# Designing a minibinder against a Flaviflexus acyltransferase

The target is an acyltransferase from Flaviflexus.

Target sequence: MVSKALKKSIAKGLTALTPWTPHIESWPAKSIVLGAPHTSNMDAVLMVIIMWLEGRSFNFLVKDEVMKYPVLKSLVRWLGGIPVNRRQSTGITSGIAQAVAENETFTLCITPKGTRSKQEYWKSGFYRMAYENNLPLTFGFVDSVTKTFGTGPTYYPTWDIDADMEAIRDFYRDKRGFKPEQTSLPRLRAETDPEAAAYLLRPADDHPMT

Starting binder sequence: QIEKITVTKEELKELLKEAEKNGNLPLAAVFLMALPLGEENGIKEYELIFYDKDGKVKAVARRRSQ

Predicted starting complex, target first:
């Protein structure tokens, strides 16, 4: 078992491999931490660094395919990875709700872009998870212009999708990733598609985990 | 109490394989994270710092050879 003090020392050492400076605002005991802009695999490593610098336990979602490889599976699980199957998201939702209810702290790191290349729309899963679990959104960032990475403010959604997404855009508008040309502003399909908006904000499942 | 060893990228990759084989997940994770960070930032040599308490190996410190 690796102590919080050791993890913090490791994170400081890893940060020293980069010219980048951490700027980290504290966040609530229970929160989703967004990772954006997501233009490089380094963004995932920086997120681990942030969590270890702050001594926070955390989880993140990883594609099920990782579990085919025994060593990688063990490393990913040790780091806090939760495997997801795109067809069986219900089990993940129930597991998150249980973790939020049963623990004093819960931090879930999500990269809503989903890929490192330029994308027109963010995936909306982070918003749905925040809605179902009444979780705030902490703005995790990488910014190549200022050579900083870390967390900004924690935003408490209003569940007005347009207003919430504008607040998110206001924070990320001046952030650039490791590959600035692949940076795009946060957008959800639900901002322009009423059926997507209705589905995103549909009532929570009536089948509780307790 | 602190030991420092300088290794090349290739030597670090070999150390990663050894850590994986030995089931030392914390050490394997450190090397796995350090290699892409170093690559992105032009690091050619890595300075490993060991905290030899209870046999634990920890922390990667990079060093650019000058």
């Amino acid at each position: 078992m690796v102590s919080k003090a050791l993890k913090k020392s490791i994170a400081k050492g890893l940060t020293a491999l980069t010219p980048w400076t951490p700027h980290i605002e504290s966040w609530p005991a229970k929160s989703i931490v967004l990772g954006a802009p997501h233009t490089s695999n380094m963004d995932a490593v920086l997120m681990v660094i942030i969590m270890w610098l702050e001594g926070r336990s955390f989880n993140f979602l990883v594609k099920d395919e990782v579990m085919k490889y025994p060593v990688l599976k063990s490393l990913v699980r040790w780091l806090g990875g939760i495997p997801v199957n795109r067809r069986q998201s219900t089990g993940i939702t129930s597991g998150i709700a249980q973790a939020v209810a049963e623990n004093e702290t819960f931090t879930l790191c999500i990269t809503p872009k989903g890929t490192r290349s330029k994308q027109e729309y963010w995936k909306s899963g982070f918003y749905r998870m925040a809605y179902e679990n009444n979780l705030p959104l902490t703005f995790g960032f990488v910014d190549s212009v200022t050579k900083t990475f870390g967390t900004g403010p924690t935003y408490y959604p209003t569940w007005d999708i347009d207003a919430d997404m504008e607040a998110i855009r206001d924070f990320y508008r001046d952030k650039r990733g490791f590959k600035p040309e692949q940076t795009s502003l946060p957008r959800l399909r639900a901002e322009t598609d009423p059926e997507a908006a209705a589905y995103l904000l549909r009532p929570a499942d009536d089948h509780p985990m307790t | 109490q602190i030991e420092k060893i300088t290794v090349t990228k290739e030597e670090l990759k070999e150390l990663l394989k050894e850590a994986e084989k030995n089931g030392n997940l914390p050490l394997a994770a450190v090397f796995l994270m350090a290699l892409p960070l170093g690559e992105e930032n032009g690091i050619k040599e890595y300075e490993l710092i060991f905290y030899d308490k209870d046999g634990k190996v920890k922390a990667v410190a990079r060093r650019r050879s000058q």

All structures and binding outcomes here are computed predictions, and none comes from an experiment.

## The binder's second helix and its surroundings

What does M33V + Y46A do to the starting design? Predicted binding is reduced. The binder trades a flexible methionine in its second helix for a short, branched valine, and loses an aromatic ring from its second strand. Neither design can be placed reliably on the target, so contacts offer no explanation. The start remains the incumbent, the best design so far, on which the next round builds.

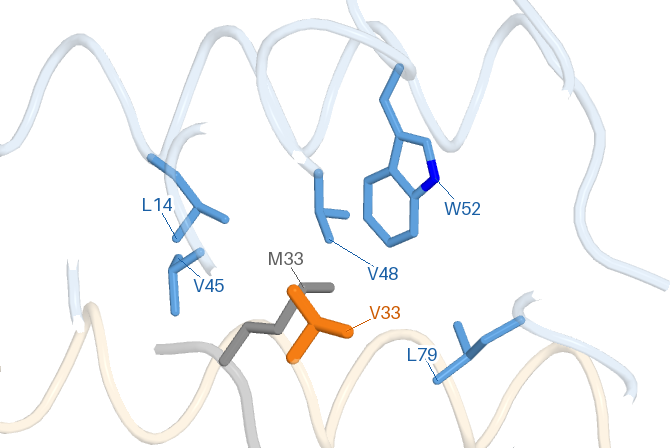
Binder substitution M33V is shown with the old side chain in gray, the new one in orange, and target Leu14, Val45, Val48, Trp52 and Leu79 in blue. Each close-up shows one of several predicted models, with close polar atoms joined by dashes; some don't hold up in repeat predictions, and the text doesn't count them.

How does E40Q, near the end of the same helix, compare? It is expected to hurt. Glutamine keeps roughly the shape of binder Glu40 while removing its negative charge, but with the binding position still uncertain, no target partner can be assigned to that charge.

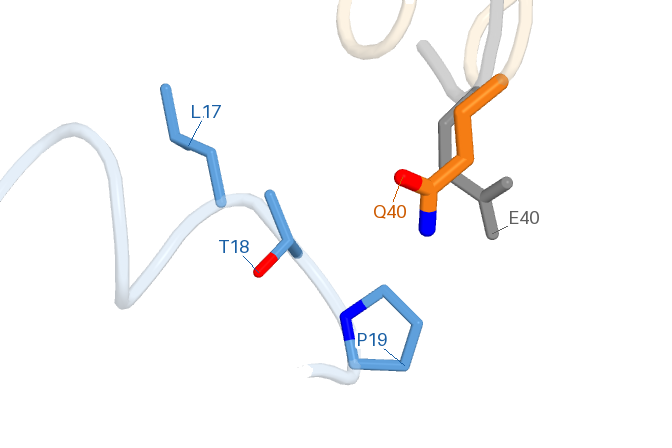
E40Q appears with target Leu17, Thr18 and Pro19, the old binder overlaid on the new pose.

What follows from L32F + M33A + A59M? The combination reduces predicted binding. The binder's second helix gains a ring and loses a long side chain next door, while its third strand gains a methionine. The complex remains poorly defined, and the effects of the three substitutions cannot be separated.

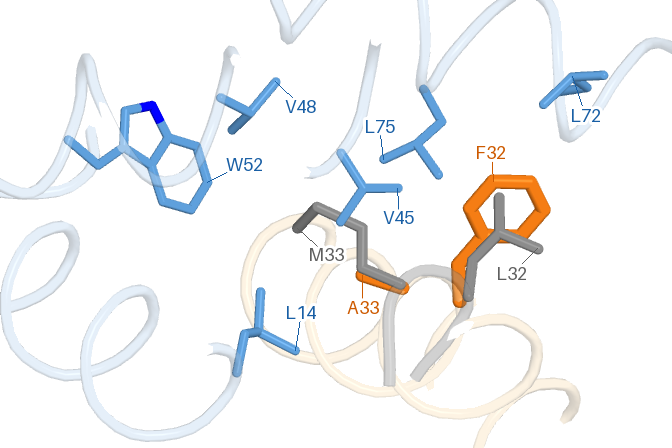
L32F and M33A are drawn with target Leu14, Val45, Val48, Trp52, Leu72 and Leu75.

What if E40G removes the side chain of binder Glu40 altogether? Predicted binding is reduced. Glycine tends to loosen helices, although the loss with glutamine suggests that the missing charge could matter in both cases. There are no dependable contacts to test that idea against.

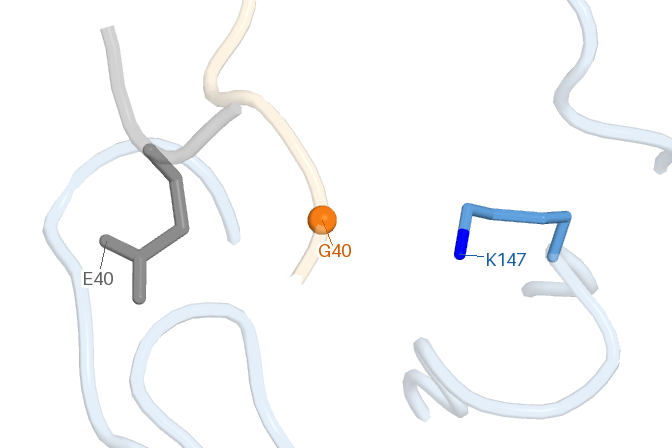
E40G is shown with target Lys147, the old binder superimposed on the new pose.

How does the binder respond to G38W + I43S? This pair is expected to hurt, so the start is still the incumbent. A bulky ring enters the second helix, and a hydrophobic residue in the following loop becomes small and polar. No clear binding arrangement emerges to show which matters.

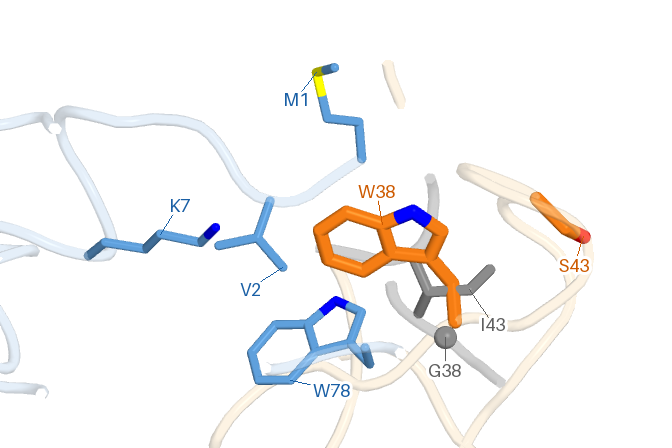
G38W + I43S appears with target Met1, Val2, Lys7 and Trp78, the old binder overlaid on the new pose.

What is the effect of L25K, at the beginning of the second helix? Predicted binding is improved, and this design becomes the incumbent. With Leu25 the binder has no settled position; now it has one, in which its Lys25 hydrogen-bonds to target Ser74 and lies against target Trp78. Lysine plausibly suits this spot because its carbon chain can cover an aromatic surface while its amino group reaches a polar partner, something leucine cannot offer.

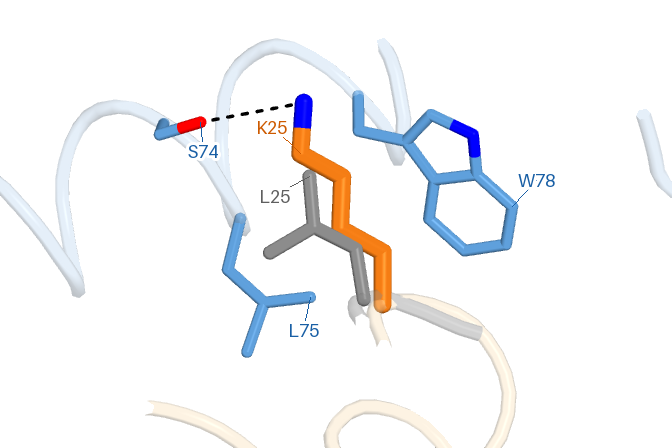
L25K is drawn with target Ser74, Leu75 and Trp78.

One helical turn along, what does A29E do? It reduces predicted binding sharply and is discarded. Binder Ala29 rests against target Trp78, whereas the glutamate variant cannot be placed with confidence. A methyl group probably fits this close, nonpolar contact much better than a longer side chain whose charge needs water.

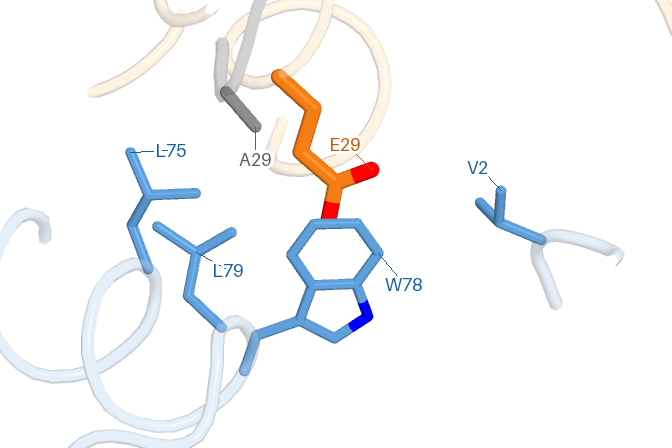
A29E is shown with target Val2, Leu75, Trp78 and Leu79, the variant overlaid on the earlier pose.

## The second strand and the two helices

Does Y46W, in the binder's second strand, help or hurt? It is expected to hurt. Binder Tyr46 contacts target Leu17, and with tryptophan the binding arrangement becomes uncertain. Being aromatic is apparently not enough here: the larger ring system may fit poorly, or the tyrosine hydroxyl may be missed. Tyrosine stays.

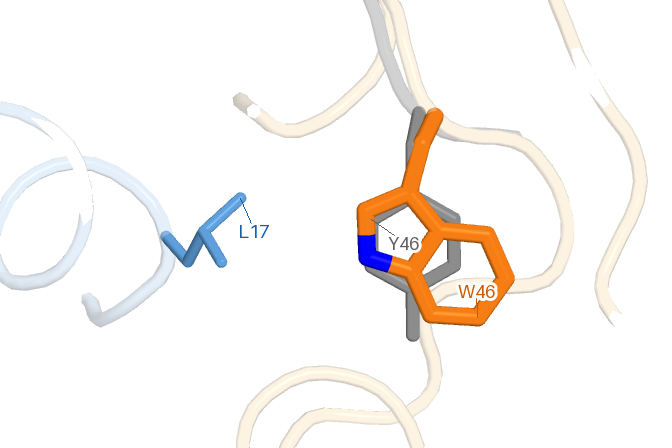
Y46W is drawn with target Leu17.

In the first helix, what comes of E20V? Predicted binding is greatly reduced. Binder Glu20 lies against target Val71, but offering that nonpolar neighbour a valine leaves the complex ill defined. The substitution removes charge, shortens the side chain and is less favorable in a helix, and any of these could contribute. The incumbent keeps its glutamate.

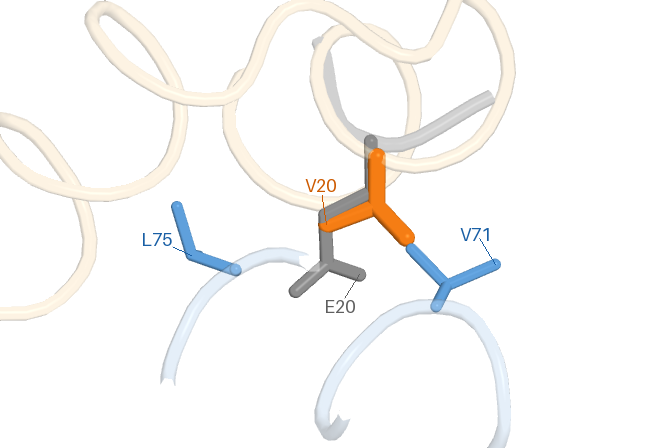
E20V appears with target Val71 and Leu75, the variant superimposed on the earlier pose.

What does N41F do at the far end of the second helix? Predicted binding is essentially unchanged, and the incumbent stands. Binder Asn41 touches target Thr18, while phenylalanine extends across target Thr18, Pro19, Trp20, Met42 and Phe178. The ring looks well matched to this largely nonpolar patch, so the contacts do not explain the lack of a gain.

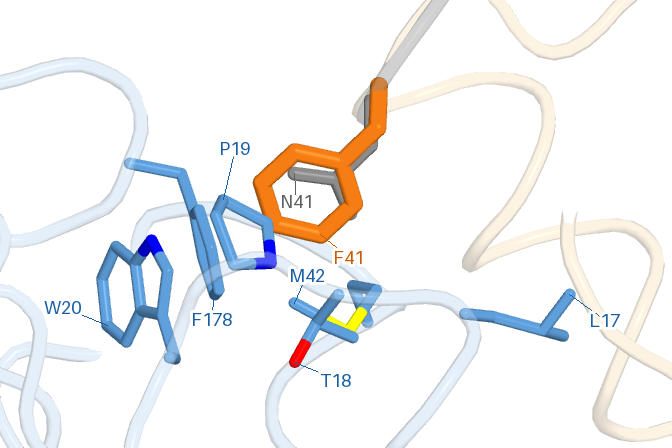
N41F is shown with target Leu17, Thr18, Pro19, Trp20, Met42 and Phe178.

How does V30T, within the second helix, fare? It improves predicted binding and is carried forward. Binder Val30 and its replacement Thr30 both sit against target Ile10. Threonine keeps the branched shape and exchanges a methyl for a hydroxyl, which might suit a partly exposed site, but the unchanged contact gives no clear reason for the benefit.

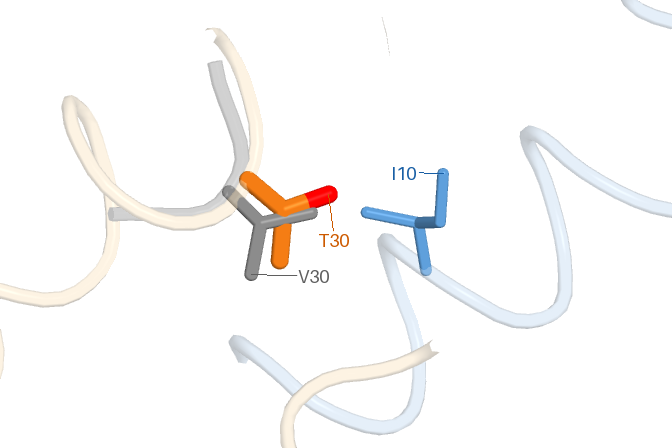
V30T is drawn with target Ile10.

What happens with A34W, a turn further along? Predicted binding drops steeply, so alanine is retained. Binder Ala34 only grazes target Leu14 and Leu17, and the tryptophan variant has no reliable placement. A light contact need not mean a large cavity, and the indole ring probably demands more room than exists.

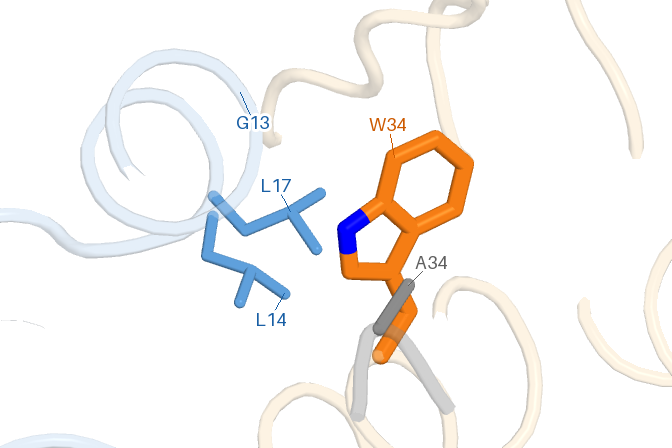
A34W appears with target Gly13, Leu14 and Leu17.

Back in the first helix, how does E20L compare with the incumbent? It is expected to hurt badly and is set aside. The arrangement that puts binder Glu20 against target Val71 again gives way to an uncertain one. Leucine is comfortable in helices, so poor helix formation cannot explain both this result and the one with valine. The loss of glutamate's charge or polarity is a likelier common cause, although the contact with Val71 does not show why.

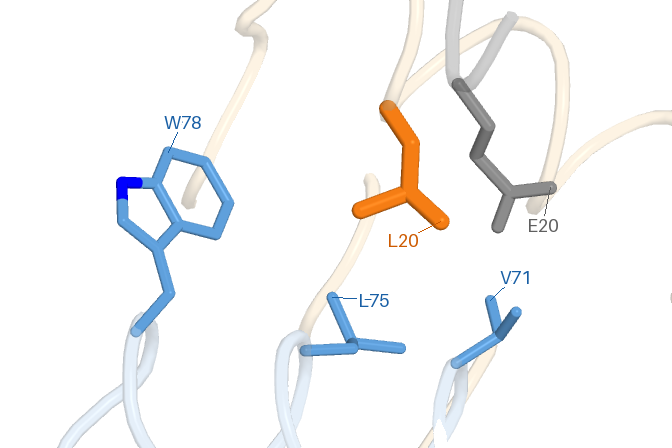
E20L is shown with target Val71, Leu75 and Trp78.

## The strands and the end of the second helix

What is the result of P36A + K56L? The pair reduces predicted binding by a wide margin, and neither substitution is kept. In the incumbent, Pro36 of the second helix brushes target Met42 and Val45, and Lys56 of the third strand contacts target Leu6. Alanine usually suits a helix and leucine a hydrophobic neighbour, yet the variant has no well-defined position on the target. Either substitution, or both, could be responsible.

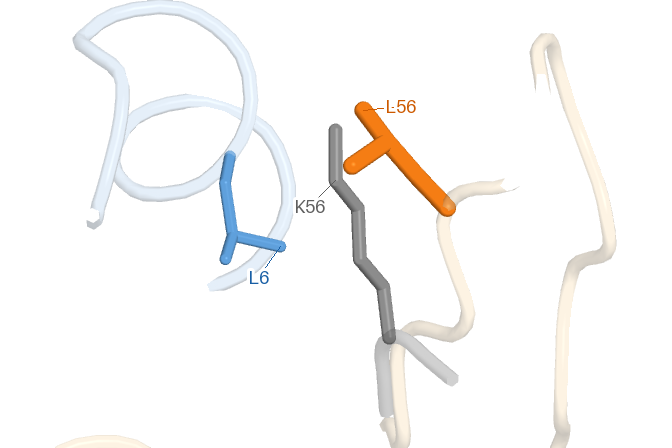
K56L is drawn with target Leu6, the variant overlaid on the earlier pose.

Nearby in the third strand, what does K58V bring? Predicted binding is improved, making this the incumbent. Binder Lys58 lies against target Ser9, whereas Val58 meets target Leu6. Valine favors strands and gives that leucine a nonpolar partner, which may account for the gain. Binder Arg63 also acquires a hydrogen bond to the backbone of target Leu17, so the effect may extend beyond the substituted site.

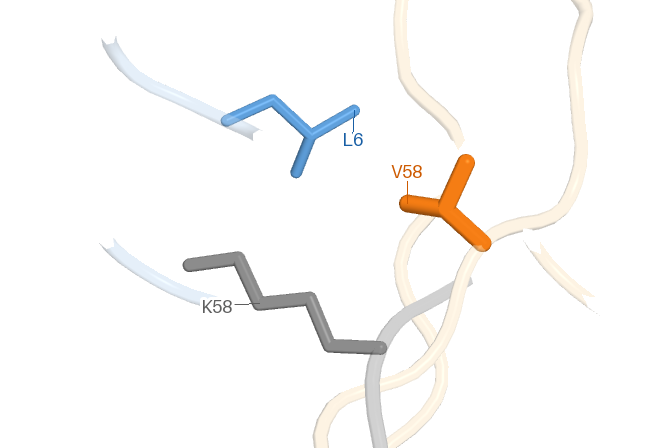
K58V appears with target Leu6, the old binder superimposed on the new pose.

How does a round with P36M + I43V + R64P turn out? Together they are expected to help, and all three are kept. Where binder Pro36 only skims target Val45, Met36 settles against it and against target Asn41. In the following loop, binder Val43 makes firmer contact with target Leu17 than Ile43 does, despite being smaller. Binder loop position 64 has no persistent target contact as either arginine or proline.

Its neighbour Arg63, however, gains a hydrogen bond to the backbone of target Ala16 and a contact with target Leu17, while binder Leu32 loses touch with target Leu75. Methionine's reach, a closer fit around Leu17 and a loop stiffened by proline are all plausible contributors, but none is tested alone.

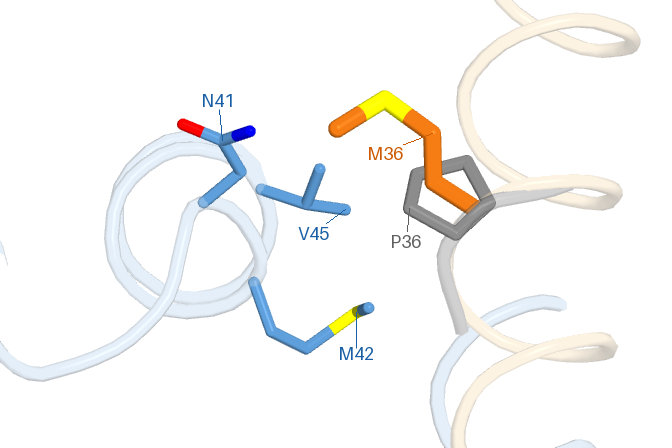
P36M is shown with target Asn41, Met42 and Val45.

What does N41F + K53E do to this incumbent? Predicted binding is improved, and both substitutions are adopted. Binder Asn41 by now touches target Thr18 and Pro19; Phe41 keeps these and adds target Trp20 and Phe178. In the second strand, binder Lys53 makes only glancing contact with target Leu6, whereas Glu53 rests against it and hydrogen-bonds to both the side chain and the backbone of target Ser3.

A carboxylate can accept hydrogen bonds from a hydroxyl and a backbone amide, which lysine's charged tip cannot. Since N41F alone makes little difference in the earlier round, K53E is a tempting explanation. The binder has changed in between, though, so the gain belongs to the pair.

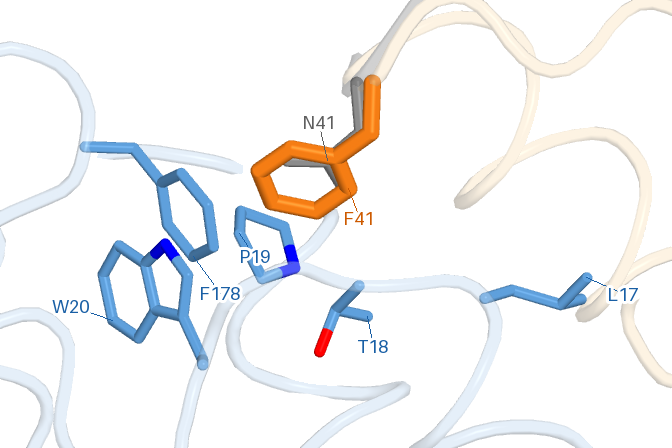
N41F is drawn with target Leu17, Thr18, Pro19, Trp20 and Phe178.

What is the effect of V60I in the third strand? It leaves predicted binding about the same, and valine stays. Both binder side chains contact target Ser9 and Ile10, so the extra carbon finds no new partner. Binder Tyr51 loses its contact with target Leu6, with no evident net cost.

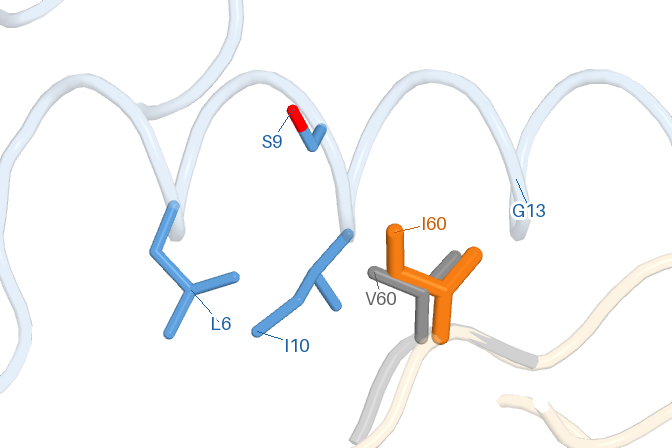
V60I appears with target Leu6, Ser9, Ile10 and Gly13.

## The interface as a whole

The best design overall carries L25K + V30T + P36M + N41F + I43V + K53E + K58V + R64P. Its predicted binding is greatly improved over the start, and its interface is modelled with confidence.

Final binder sequence: QIEKITVTKEELKELLKEAEKNGNKPLAATFLMALMLGEEFGVKEYELIFYDEDGKVVAVARRPSQ

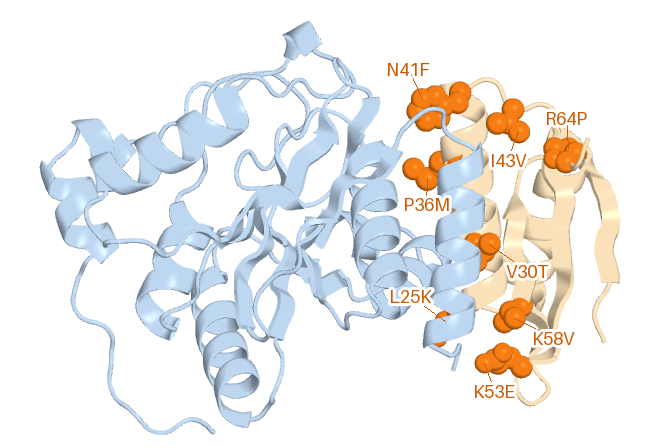
The final complex is shown with the target in pale blue, the binder in pale orange, and side chains that differ from the start as orange spheres.

The predictions favor a binder whose second helix lays nonpolar side chains across the target's hydrophobic helices. Binder Met33, Met36 and Leu37 together cover a surface that includes target Leu14, Leu17, Met42, Val45, Val48 and Trp52. At one end, binder Phe41 meets the target loop around Trp20, and binder Glu40 touches target Met42 and Phe178. At the other, target Trp78 is best served among the variants tried by a long, polar-tipped Lys25 and a small Ala29, although the lysine's early hydrogen bond to target Ser74 is absent from the final model. Against target Ile10, binder Thr30 is preferred to valine.

Outside that helix, the favored design surrounds target Leu6 with binder Tyr51, Glu53 and a nonpolar Val58, the glutamate also accepting hydrogen bonds from target Ser3. Binder Val43 and Tyr46 cover target Leu17, while binder Arg63 donates hydrogen bonds to the target backbone there.

The predictions argue against a long acidic side chain at binder position 29, tryptophan at 34 or 46, and hydrophobic replacements for Glu20. In the starting design they also disfavor exchanging Glu40 for glutamine or glycine. Hydrophobic as this surface is, added bulk is not enough to improve predicted binding, and the small and charged binder residues among the nonpolar ones are worth preserving.